# Reading an acyl-CoA thioesterase surface, one mutant at a time

The surface covered here is built from two strands of the target, one of them close to its N terminus, together with neighbouring loops and a little helix. It offers exposed backbone, small greasy patches and a few charged side chains. The target is a YbgC/FadM family acyl-CoA thioesterase from Actinomycetes, an enzyme type that cuts the thioester bond of acyl-CoA molecules. The binder is an 80-residue helical minibinder.

Every structure and every binding effect below is a model's prediction, not a laboratory result.

Target sequence: MTFTIAIVVRGYELDTQGHLNQAVYLQYTEHARWEMLRAAGLPQDKLITAGVGPVVLETNIKYLRELRGGDEVTVDTDIEYSGGKTFTFRHEIRKLDGTVAAEARVVGGLLDLRERKLLPAPAERFGALAERPDLLGL

Starting design: SQEELYQRVFVSPYKKAGSDEEFAKAIYNKFPHFTHSELYRILKKTGLLDKFMEGMRKSKSPRLQTKYRKFLKWLKENNQ

The predicted pose of the binder on its target:
């Protein structure tokens, strides 16, 4: 199961060469992660009320193709759990013709907002809070 | 619009699928969060509804047969 959203590249997201700014690729992946969480029943306000928040610890991205204004892409996302305090999102940004424009791995954790420490079992906490834990690989 | 974008997005897995069954599998694998209503609107507008339904109907996959029965129930309950 791979959670998929679609995005159209906007003109104000382009760099001076008319290509998607390298930082905006990361913004697309972040948007996809929050859309996935929201669809699973974990919008940001629910997580804050539960006293937790996802944090990014590491990002690795490979830029494989330039994108231009008006390009239509999908962002595919899945999640894996380490068995410890971390989980990894995998993202693939594709043009509709199947061309892979970027691949990313984002290592994260669930921060206890009061204690400012990573929770030891994020999969269990997601499973307890989510309306659709299946969308989060659970 | 976002709906028009997803209409174009659905055409890609259709063109890549080697069968109607592979098309139906691809849609559920990528869009497990879409409701029956969202799927119906996009599939009807793109002209892919019959192929989607046939892919499930003919499938030997228990998962797709369950999806087929649930989608048919939704269609009946919504006068479709």
């Amino acid at each position: 199961m791979t959670f998929t959203i679609a995005i159209v590249v906007r003109g104000y997201e382009l760099d001076t060469q008319g290509h998607l700014n390298q930082a905006v690729y990361l913004q697309y992946t972040e948007h996809a992660r929050w859309e996935m969480l929201r669809a699973a029943g974990l919008p940001q306000d629910k997580l804050i009320t539960a006293g937790v928040g996802p944090v990014v610890l590491e990002t690795n991205i490979k830029y494989l193709r330039e994108l231009r204004g008006g390009d239509e892409v999908t962002v595919d996302t899945d999640i894996e759990y380490s068995g410890g305090k971390t989980f990894t999102f995998r993202h693939e940004i594709r043009k509709l013709d199947g061309t892979v424009a970027a691949e990313a791995r984002v290592v994260g954790g669930l921060l206890d907002l009061r204690e400012r420490k990573l929770l030891p079992a994020p999969a269990e906490r997601f499973g307890a809070l989510a309306e659709r834990p299946d969308l989060l690989g659970l | 619009s976002q709906e028009e974008l997803y209409q174009r997005v659905f055409v890609s897995p259709y063109k890549k699928a080697g069968s109607d069954e592979e098309f139906a599998k691809a849609i559920y694998n990528k869009f497990p969060h879409f409701t029956h209503s969202e799927l119906y609107r996009i599939l009807k507008k793109t002209g892919l509804l019959d192929k989607f339904m046939e892919g499930m109907r003919k499938s030997k996959s228990p998962r797709l047969q369950t999806k087929y029965r649930k989608f048919l129930k939704w269609l009946k309950e919504n006068n479709q």

In the starting design, helix 1 of the binder runs along both strands. Its Leu5 and Tyr6 sit against the target's Ile5 to Val8 stretch, and its Arg8 pairs with the target's Glu72. The end of helix 2 and the loop after it, binder residues 29 to 33, cover the target's first few residues and reach Ala39 and Leu135. Each mutant below is compared with the current lead, which at first is this starting design.

## 1. What does L5H do in helix 1?

The L5H mutant is predicted to bind far more weakly, so the starting design stays the current lead. Leu5 of the binder packs against the target's Ala6, Ile7, Val8 and Glu72. With His5 the model finds no dependable placement for the binder, leaving no new contacts to read. A likely reason is polarity: histidine is a poorer match than leucine for a mostly greasy patch.

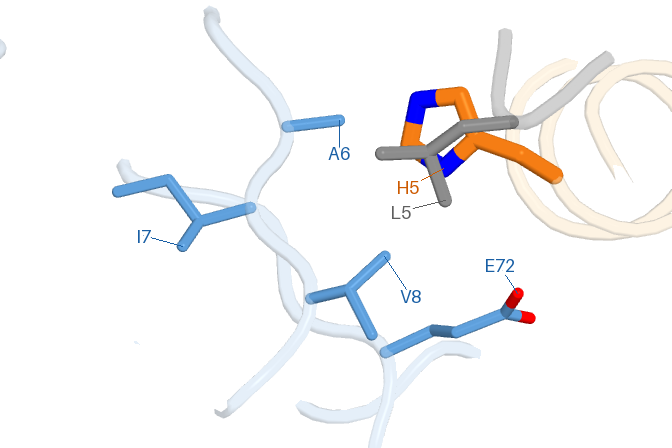
Close-up of L5H laid onto the earlier design's pose, with the old side chain in gray, the new one in orange and the target's Ala6, Ile7, Val8 and Glu72 in blue. In every panel, a dashed line is a polar contact in that particular model; the discussion ignores those that don't recur across predictions.

## 2. What happens when R8Q, K16L and K30M arrive together?

This mutant is predicted to bind far more weakly, and the current lead is unchanged. Arg8 makes a salt bridge with the target's Glu72, and Lys30, in helix 2, makes one with the target's Asp76 while packing on Thr4. Lys16 instead sits near the target's Arg94, a like charge. The new pose is unreliable. Losing two charge pairings may well contribute, but the substitutions cannot be separated here.

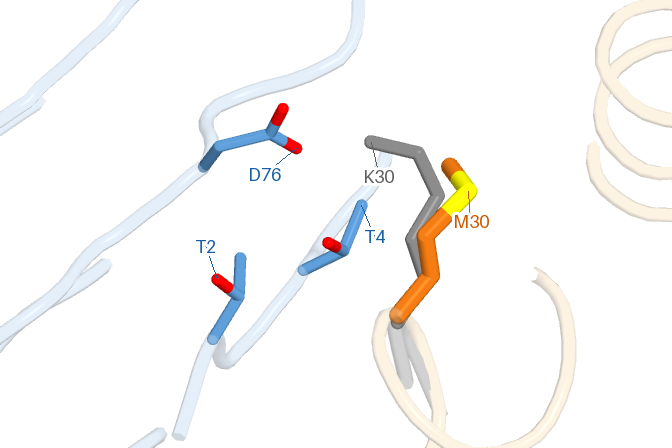
Close-up of K30M with the target's Thr2, Thr4 and Asp76.

## 3. Does Tyr6 need its hydroxyl, or will Y6F do?

The Y6F mutant is predicted to bind far more weakly, and the current lead holds. Tyr6, in helix 1, packs on the target's Ile5 and Ala6, and its side chain hydrogen-bonds to the backbone of Ala6. Phenylalanine keeps the aromatic ring but has no hydroxyl, so it cannot make that bond. This is the probable cause, although the model offers no trustworthy pose in which to check it.

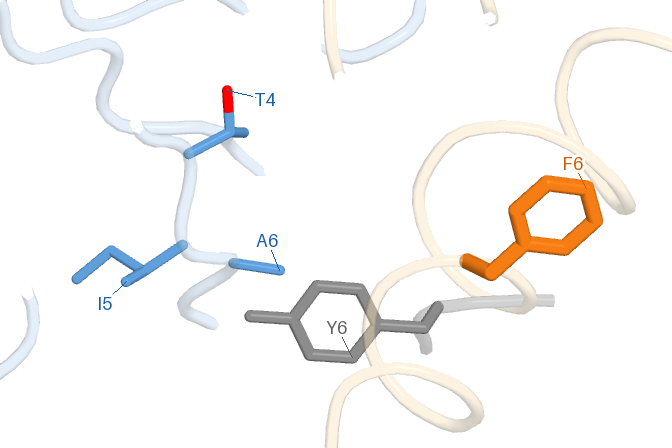
Close-up of Y6F with the target's Thr4, Ile5 and Ala6.

## 4. How do K16L, N29D and K30H behave as a set?

This mutant is predicted to bind more tightly, and it becomes the current lead, carrying Leu16, Asp29 and His30 forward. Leu16 has no steady contact, but the like charge near the target's Arg94 is gone. Asp29, in helix 2, only grazes Met1 and Thr2, where Asn29 had shared a backbone hydrogen bond with Thr2. His30 gives up the salt bridge with Asp76, yet its side chain hydrogen-bonds to the target's Thr4 and packs on Thr2.

Elsewhere, the binder's Tyr14 now reaches the target's Thr74, Arg94 and Leu96, while the backbone of Pro32 loses its hydrogen bond to Arg132. Relief of the charge clash may help, but the gain belongs to the set.

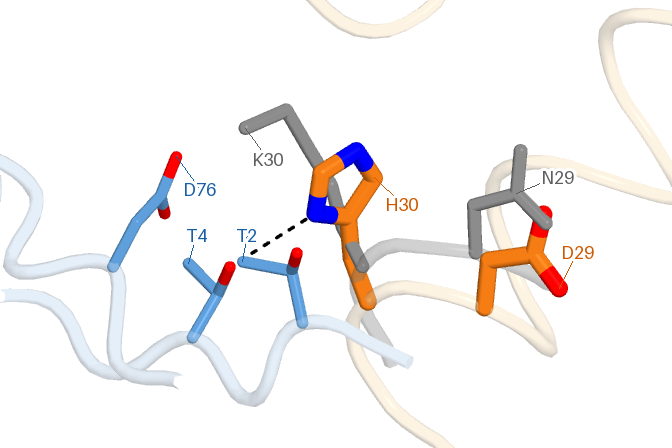
Close-up of K30H and N29D with the target's Thr2, Thr4 and Asp76.

## 5. Can helix 1 take Y6I and R8Y, with D29E in helix 2?

This mutant is predicted to bind far more weakly than the current lead, which stays in place. Before the change, Tyr6 bonds to the backbone of the target's Ala6, Arg8 pairs with Glu72, and Asp29 makes only light contact with Met1 and Thr2. Afterwards the binder has no settled position. Isoleucine cannot form a side-chain hydrogen bond, which fits the Y6F result, but the share owed to each substitution is unknown.

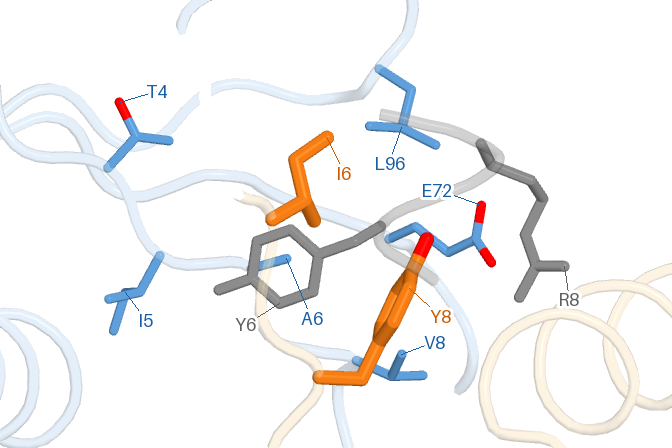
Close-up of Y6I and R8Y with the target's Thr4, Ile5, Ala6, Val8, Glu72 and Leu96.

## 6. What do Y6L, H30G and P32A do to the current lead?

Together they are predicted to make it bind far more weakly, so they are not kept. Three contact points shrink at once: Tyr6 on the target's Ile5 and Ala6, His30 on Thr2 and Thr4, and the loop residue Pro32 on Met1 and Leu135. The model cannot place the result with confidence. Lost side-chain size and polarity probably matter, though no single substitution can be blamed.

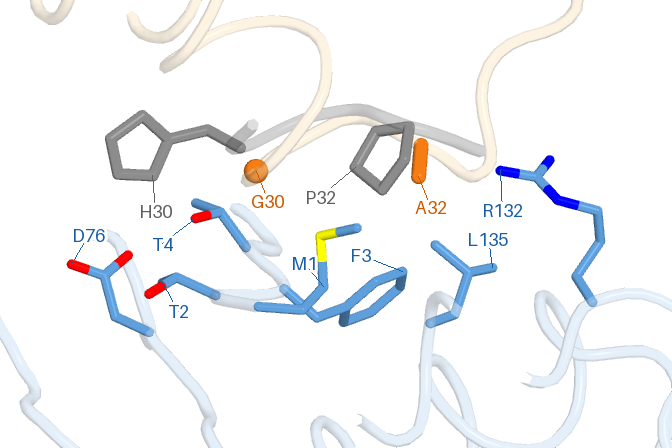
Close-up of H30G and P32A with the target's Met1, Thr2, Phe3, Thr4, Asp76, Arg132 and Leu135.

## 7. Will a greasy side chain serve at position 30, as in H30V?

The H30V mutant is predicted to bind far more weakly, and the current lead keeps His30. That histidine packs on the target's Thr2 and hydrogen-bonds to Thr4 through its side chain, besides sharing a backbone hydrogen bond with Thr4. Valine has no polar group to replace the side-chain bond, which plausibly explains the drop. The pose itself is too uncertain to show what else changes.

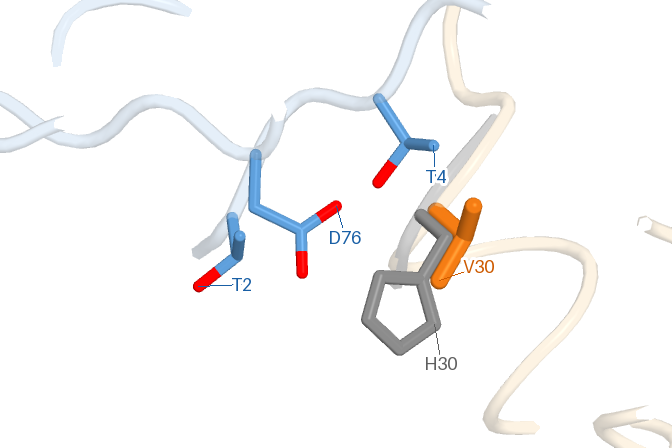
Close-up of H30V laid onto the earlier design's pose, with the target's Thr2, Thr4 and Asp76.

## 8. Does reversing a charge with K60D matter?

The K60D mutant is predicted to bind about as tightly as the current lead, which is kept. Lys60 lies in a loop of the binder and has no steady contact with the target, and neither does Asp60. Even a full charge reversal may count for little where no target residue is near.

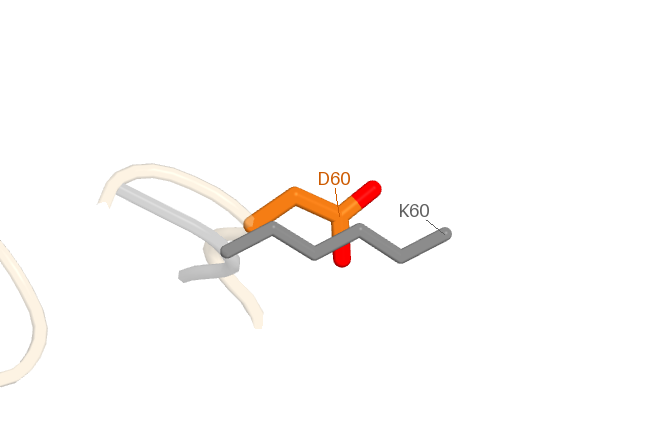
Close-up of K60D, where no target residue is close enough to be drawn.

## 9. What follows from R8P, Y14K and F31L?

This mutant is predicted to bind far more weakly, and the current lead remains. In that lead, Arg8 holds the target's Glu72, Phe31 packs on Thr4 from the loop, and Tyr14 lies against Arg94, Leu96, Asp97 and Gly98 while bonding to Thr74. No reliable pose survives. Lys14 would place a positive charge near the target's Arg94, a possible penalty, but the trial does not isolate it.

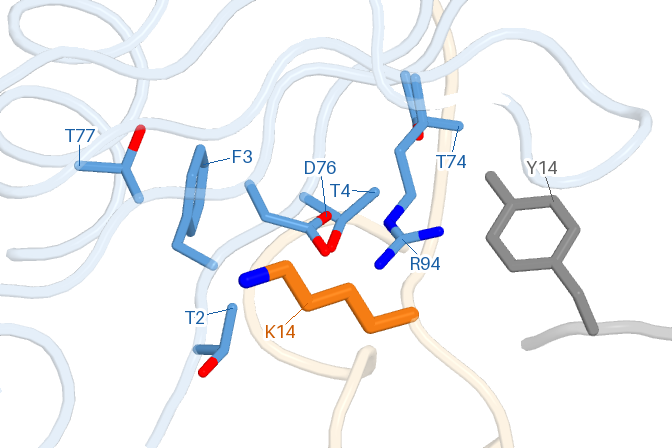
Close-up of Y14K laid onto the earlier design's pose, with the target's Thr2, Phe3, Thr4, Thr74, Asp76, Thr77 and Arg94.

## 10. Is the hydroxyl of Ser37 doing anything, given S37A?

The S37A mutant is predicted to bind about as tightly as before, and the current lead is unchanged. Position 37, in helix 3, has no steady contact with the target as serine or as alanine. Tyr14 stops packing on the target's Asp97, with no clear effect on the prediction. A small change away from the interface would be expected to do little.

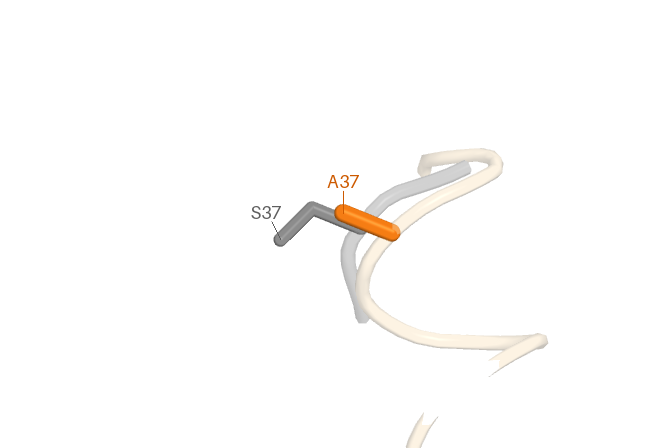
Close-up of S37A, where no target residue is close enough to be drawn.

## 11. What does N78D do near the binder's C terminus?

The N78D mutant is predicted to match the current lead, which stays. Residue 78, in helix 5, touches nothing on the target before or after the substitution. The added negative charge has no partner there, which probably explains the flat result.

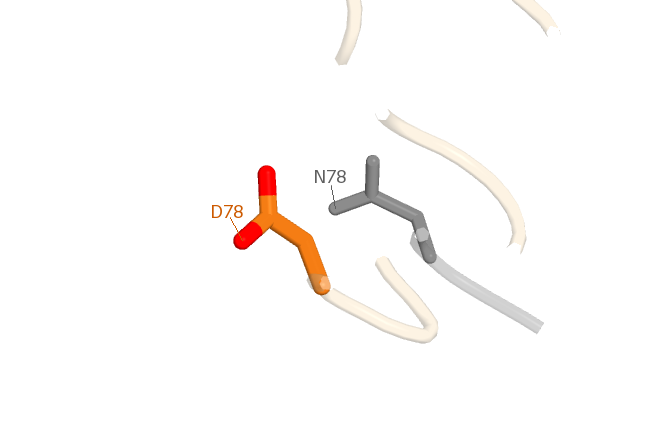
Close-up of N78D, where no target residue is close enough to be drawn.

## 12. Is a smaller greasy residue enough at position 5, as in L5V?

The L5V mutant is predicted to bind far more weakly, and the current lead keeps Leu5. The leucine fills a patch made by the target's Ala6, Ile7, Val8 and Glu72. Valine is also greasy but smaller, so it probably fills that patch less well. No confident placement emerges to confirm this.

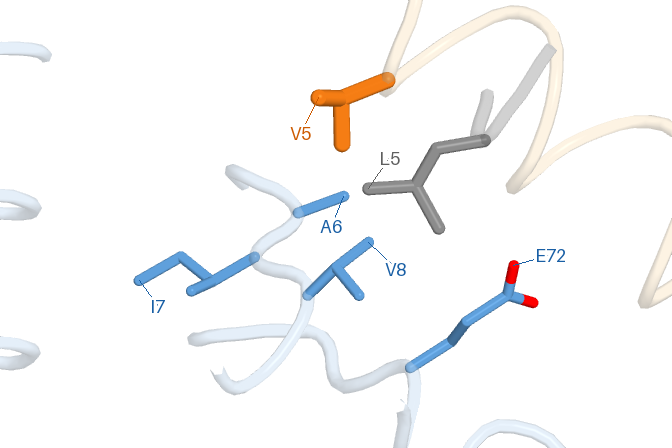
Close-up of L5V with the target's Ala6, Ile7, Val8 and Glu72.

## 13. How does the lead respond to L5M, Y6S and D29N?

It is predicted to bind far more weakly with these substitutions, so none is carried forward. D29N restores the starting residue, which had shared a backbone hydrogen bond with the target's Thr2. L5M alters the packing on Ala6 to Val8, and Y6S removes the ring that lies on Ile5 and Ala6. The loss of that large aromatic surface is a reasonable suspect, but the pose is unresolved and the effects are mixed.

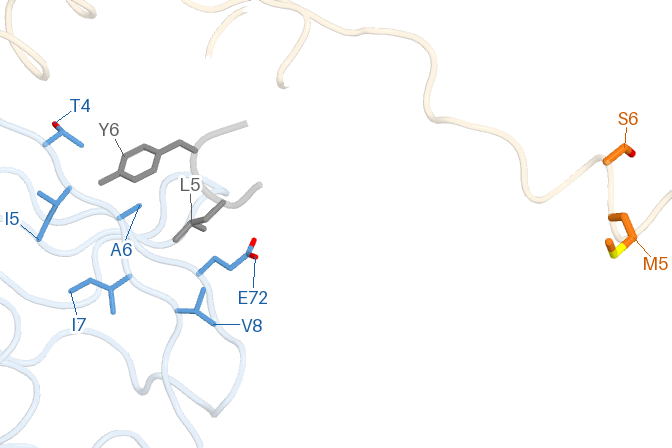
Close-up of L5M and Y6S laid onto the earlier design's pose, with the target's Thr4, Ile5, Ala6, Ile7, Val8 and Glu72.

## 14. Can a small polar residue stand in for His30, as in H30S?

The H30S mutant is predicted to bind far more weakly, and the current lead stays as it is. This time the contacts can be read. Ser30 keeps the backbone hydrogen bond with the target's Thr4 but loses the side-chain bond to Thr4 and the packing on Thr2. Serine is polar but much smaller than histidine, so it may not reach.

Tyr14 also lets go of the target's Thr74, Arg94 and Leu96, while the backbone of Pro32 regains its bond to Arg132.

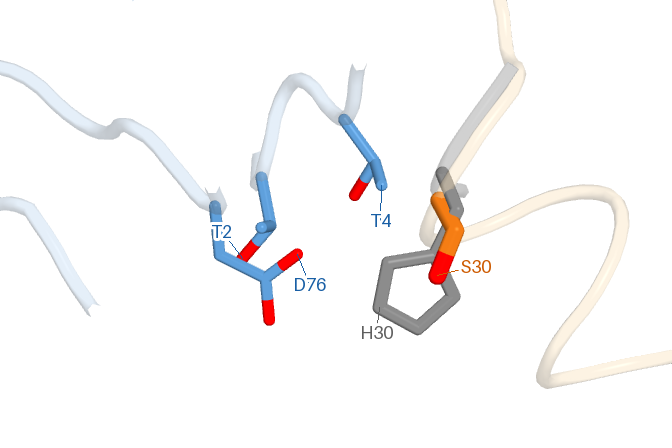
Close-up of H30S with the target's Thr2, Thr4 and Asp76.

## 15. What changes when P13F puts an aromatic ring in helix 1?

The P13F mutant is predicted to bind far more tightly, and it becomes the current lead with Phe13 added. Neither Pro13 nor Phe13 has a steady contact with the target. Around it, Ser12 now packs on the target's Leu96, Leu16 packs on Asp97, and the backbone of Pro32 bonds to Arg132. Tyr14 loses its contacts with Thr74, Arg94 and Leu96.

These modest exchanges do not explain so large a gain. An effect within the binder itself is possible, but the contacts cannot show it.

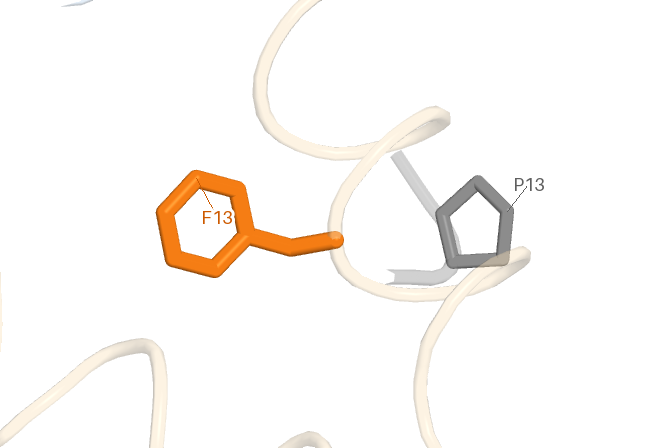
Close-up of P13F, where no target residue is close enough to be drawn.

## 16. Does position 8 need a positive charge, or is R8N enough?

The R8N mutant is predicted to bind about as tightly as the current lead, which is retained. Arg8 packs on the target's Glu72 and forms a salt bridge with it. Asn8 gives up the charge pairing but still packs on Glu72 and hydrogen-bonds to it. A polar side chain that keeps hold of Glu72 seems to be sufficient here.

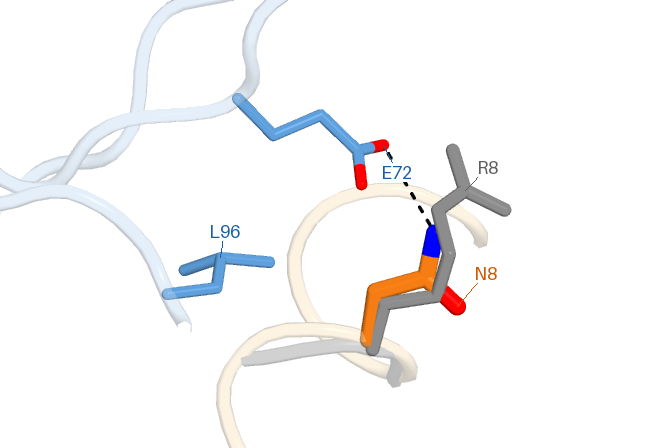
Close-up of R8N with the target's Glu72 and Leu96.

## 17. What do Q2M, Y6W and L16M do along helix 1?

This mutant is predicted to bind more weakly, and the current lead stands. Gln2 and Tyr6 both use their side chains to hydrogen-bond to the backbone of the target's Ala6. Met2 merely brushes Ala6, and Trp6 still packs on Ile5 and Ala6 but makes no such bond. Met16 has only light contact with Leu96 and Gly98.

In the loop region, His30 stops packing on the target's Thr4, and the side chain of His33 loses its bond to Thr4's backbone. The missing polar contacts at Ala6 are a likely factor, though the substitutions arrive together.

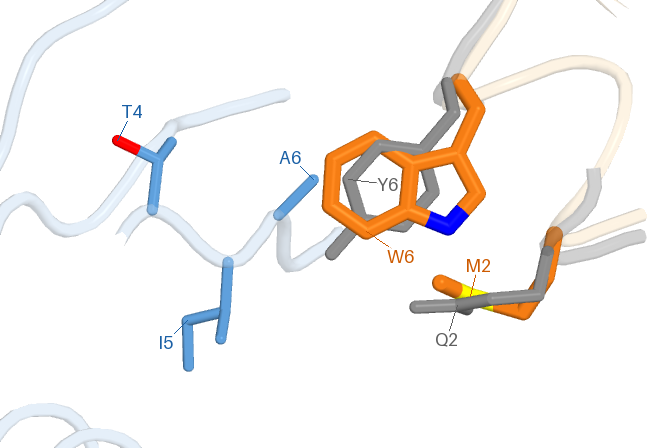
Close-up of Y6W and Q2M with the target's Thr4, Ile5 and Ala6.

## 18. What does L16M do by itself?

The L16M mutant is predicted to bind about as tightly as the current lead, which keeps Leu16. Leucine packs on the target's Asp97, while methionine lies loosely near Leu96 and Gly98. Both are greasy and of similar size, which may be why the swap is tolerated. It also suggests that the weaker prediction for the preceding mutant comes mainly from Q2M, Y6W or the two combined.

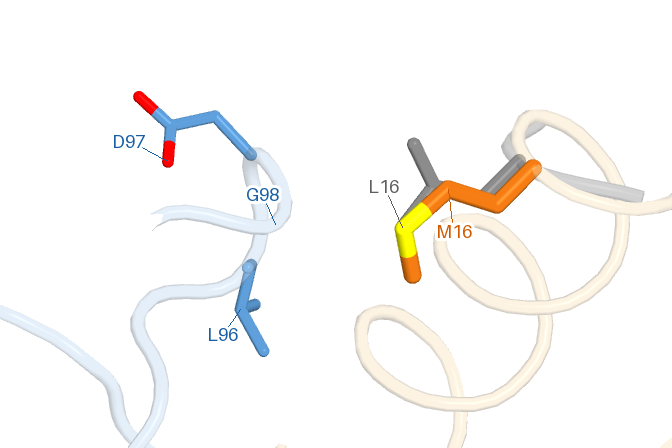
Close-up of L16M with the target's Leu96, Asp97 and Gly98.

## 19. How do L5A, S12D and P32M fare together?

This mutant is predicted to bind far more weakly, and the current lead is kept. Ala5 hardly meets the target's Ala6 and Val8, and no longer reaches Ile7 or Glu72. Asp12 still packs on Leu96 but loses the side-chain bond to its backbone. Met32 keeps Met1 yet gives up Leu135 and the backbone bond to Arg132, and Leu16 comes away from Asp97. Alanine's small size probably hurts at position 5, but the loss is shared among changes that cannot be untangled.

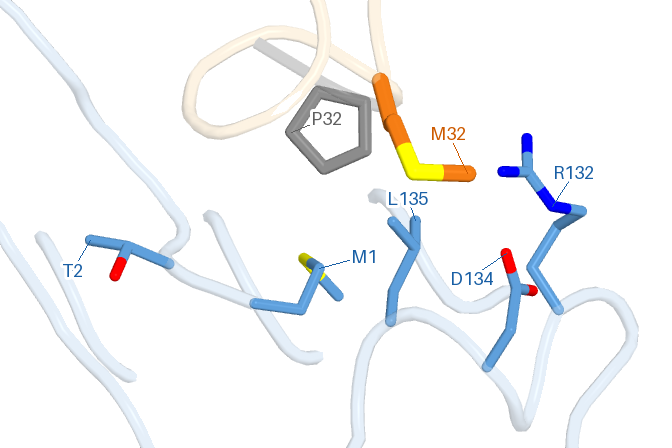
Close-up of P32M with the target's Met1, Thr2, Arg132, Asp134 and Leu135.

## The best design overall

The best prediction belongs to the P13F mutant, which carries K16L, N29D, K30H and P13F relative to the starting design. It is predicted to bind far more tightly than that start.

Final design: SQEELYQRVFVSFYKLAGSDEEFAKAIYDHFPHFTHSELYRILKKTGLLDKFMEGMRKSKSPRLQTKYRKFLKWLKENNQ

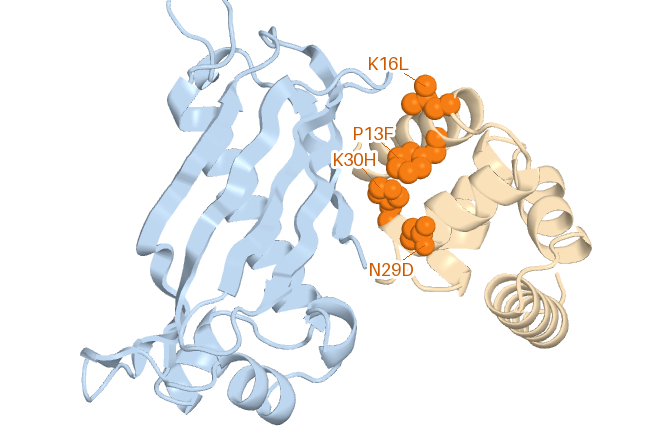
The whole final complex, with the target in pale blue, the binder in pale orange and the side chains that differ from the start shown as orange spheres.

## What this target wants from a binder

The predictions favor a binder whose first helix presents a leucine at position 5 and a tyrosine at position 6. Leu5 fills the patch around the target's Ala6, Ile7 and Val8; histidine and valine each fail there alone. Tyr6 needs both its ring and its hydroxyl, since phenylalanine alone is costly and every mutant lacking this tyrosine is predicted to be weaker. Gln2 adds another side-chain bond to Ala6's backbone and looks worth keeping, though it was changed only in company.

At position 8, the target's Glu72 favors a polar partner. Arginine and asparagine serve about equally well, so the charge itself seems dispensable. At position 30, histidine suits the target's Thr2 and Thr4, and both valine and serine are poor substitutes. Lysine worked in the starting design, and its replacement by histidine was never tested alone.

Near the target's Arg94, a greasy residue at position 16 is a sensible choice over lysine, with leucine and methionine predicted to be equivalent. Phe31 and Pro32 cover the target's first residues and Leu135, and the predictions give no reason to disturb them, but their individual worth is unproven. Tyr14's contacts appear optional, because the best design does without most of them.

Substitutions at positions 37, 60 and 78, far from the target, change little. P13F is the caution against dismissing every such site: it touches nothing on the target, yet brings a large predicted gain that the contacts leave unexplained.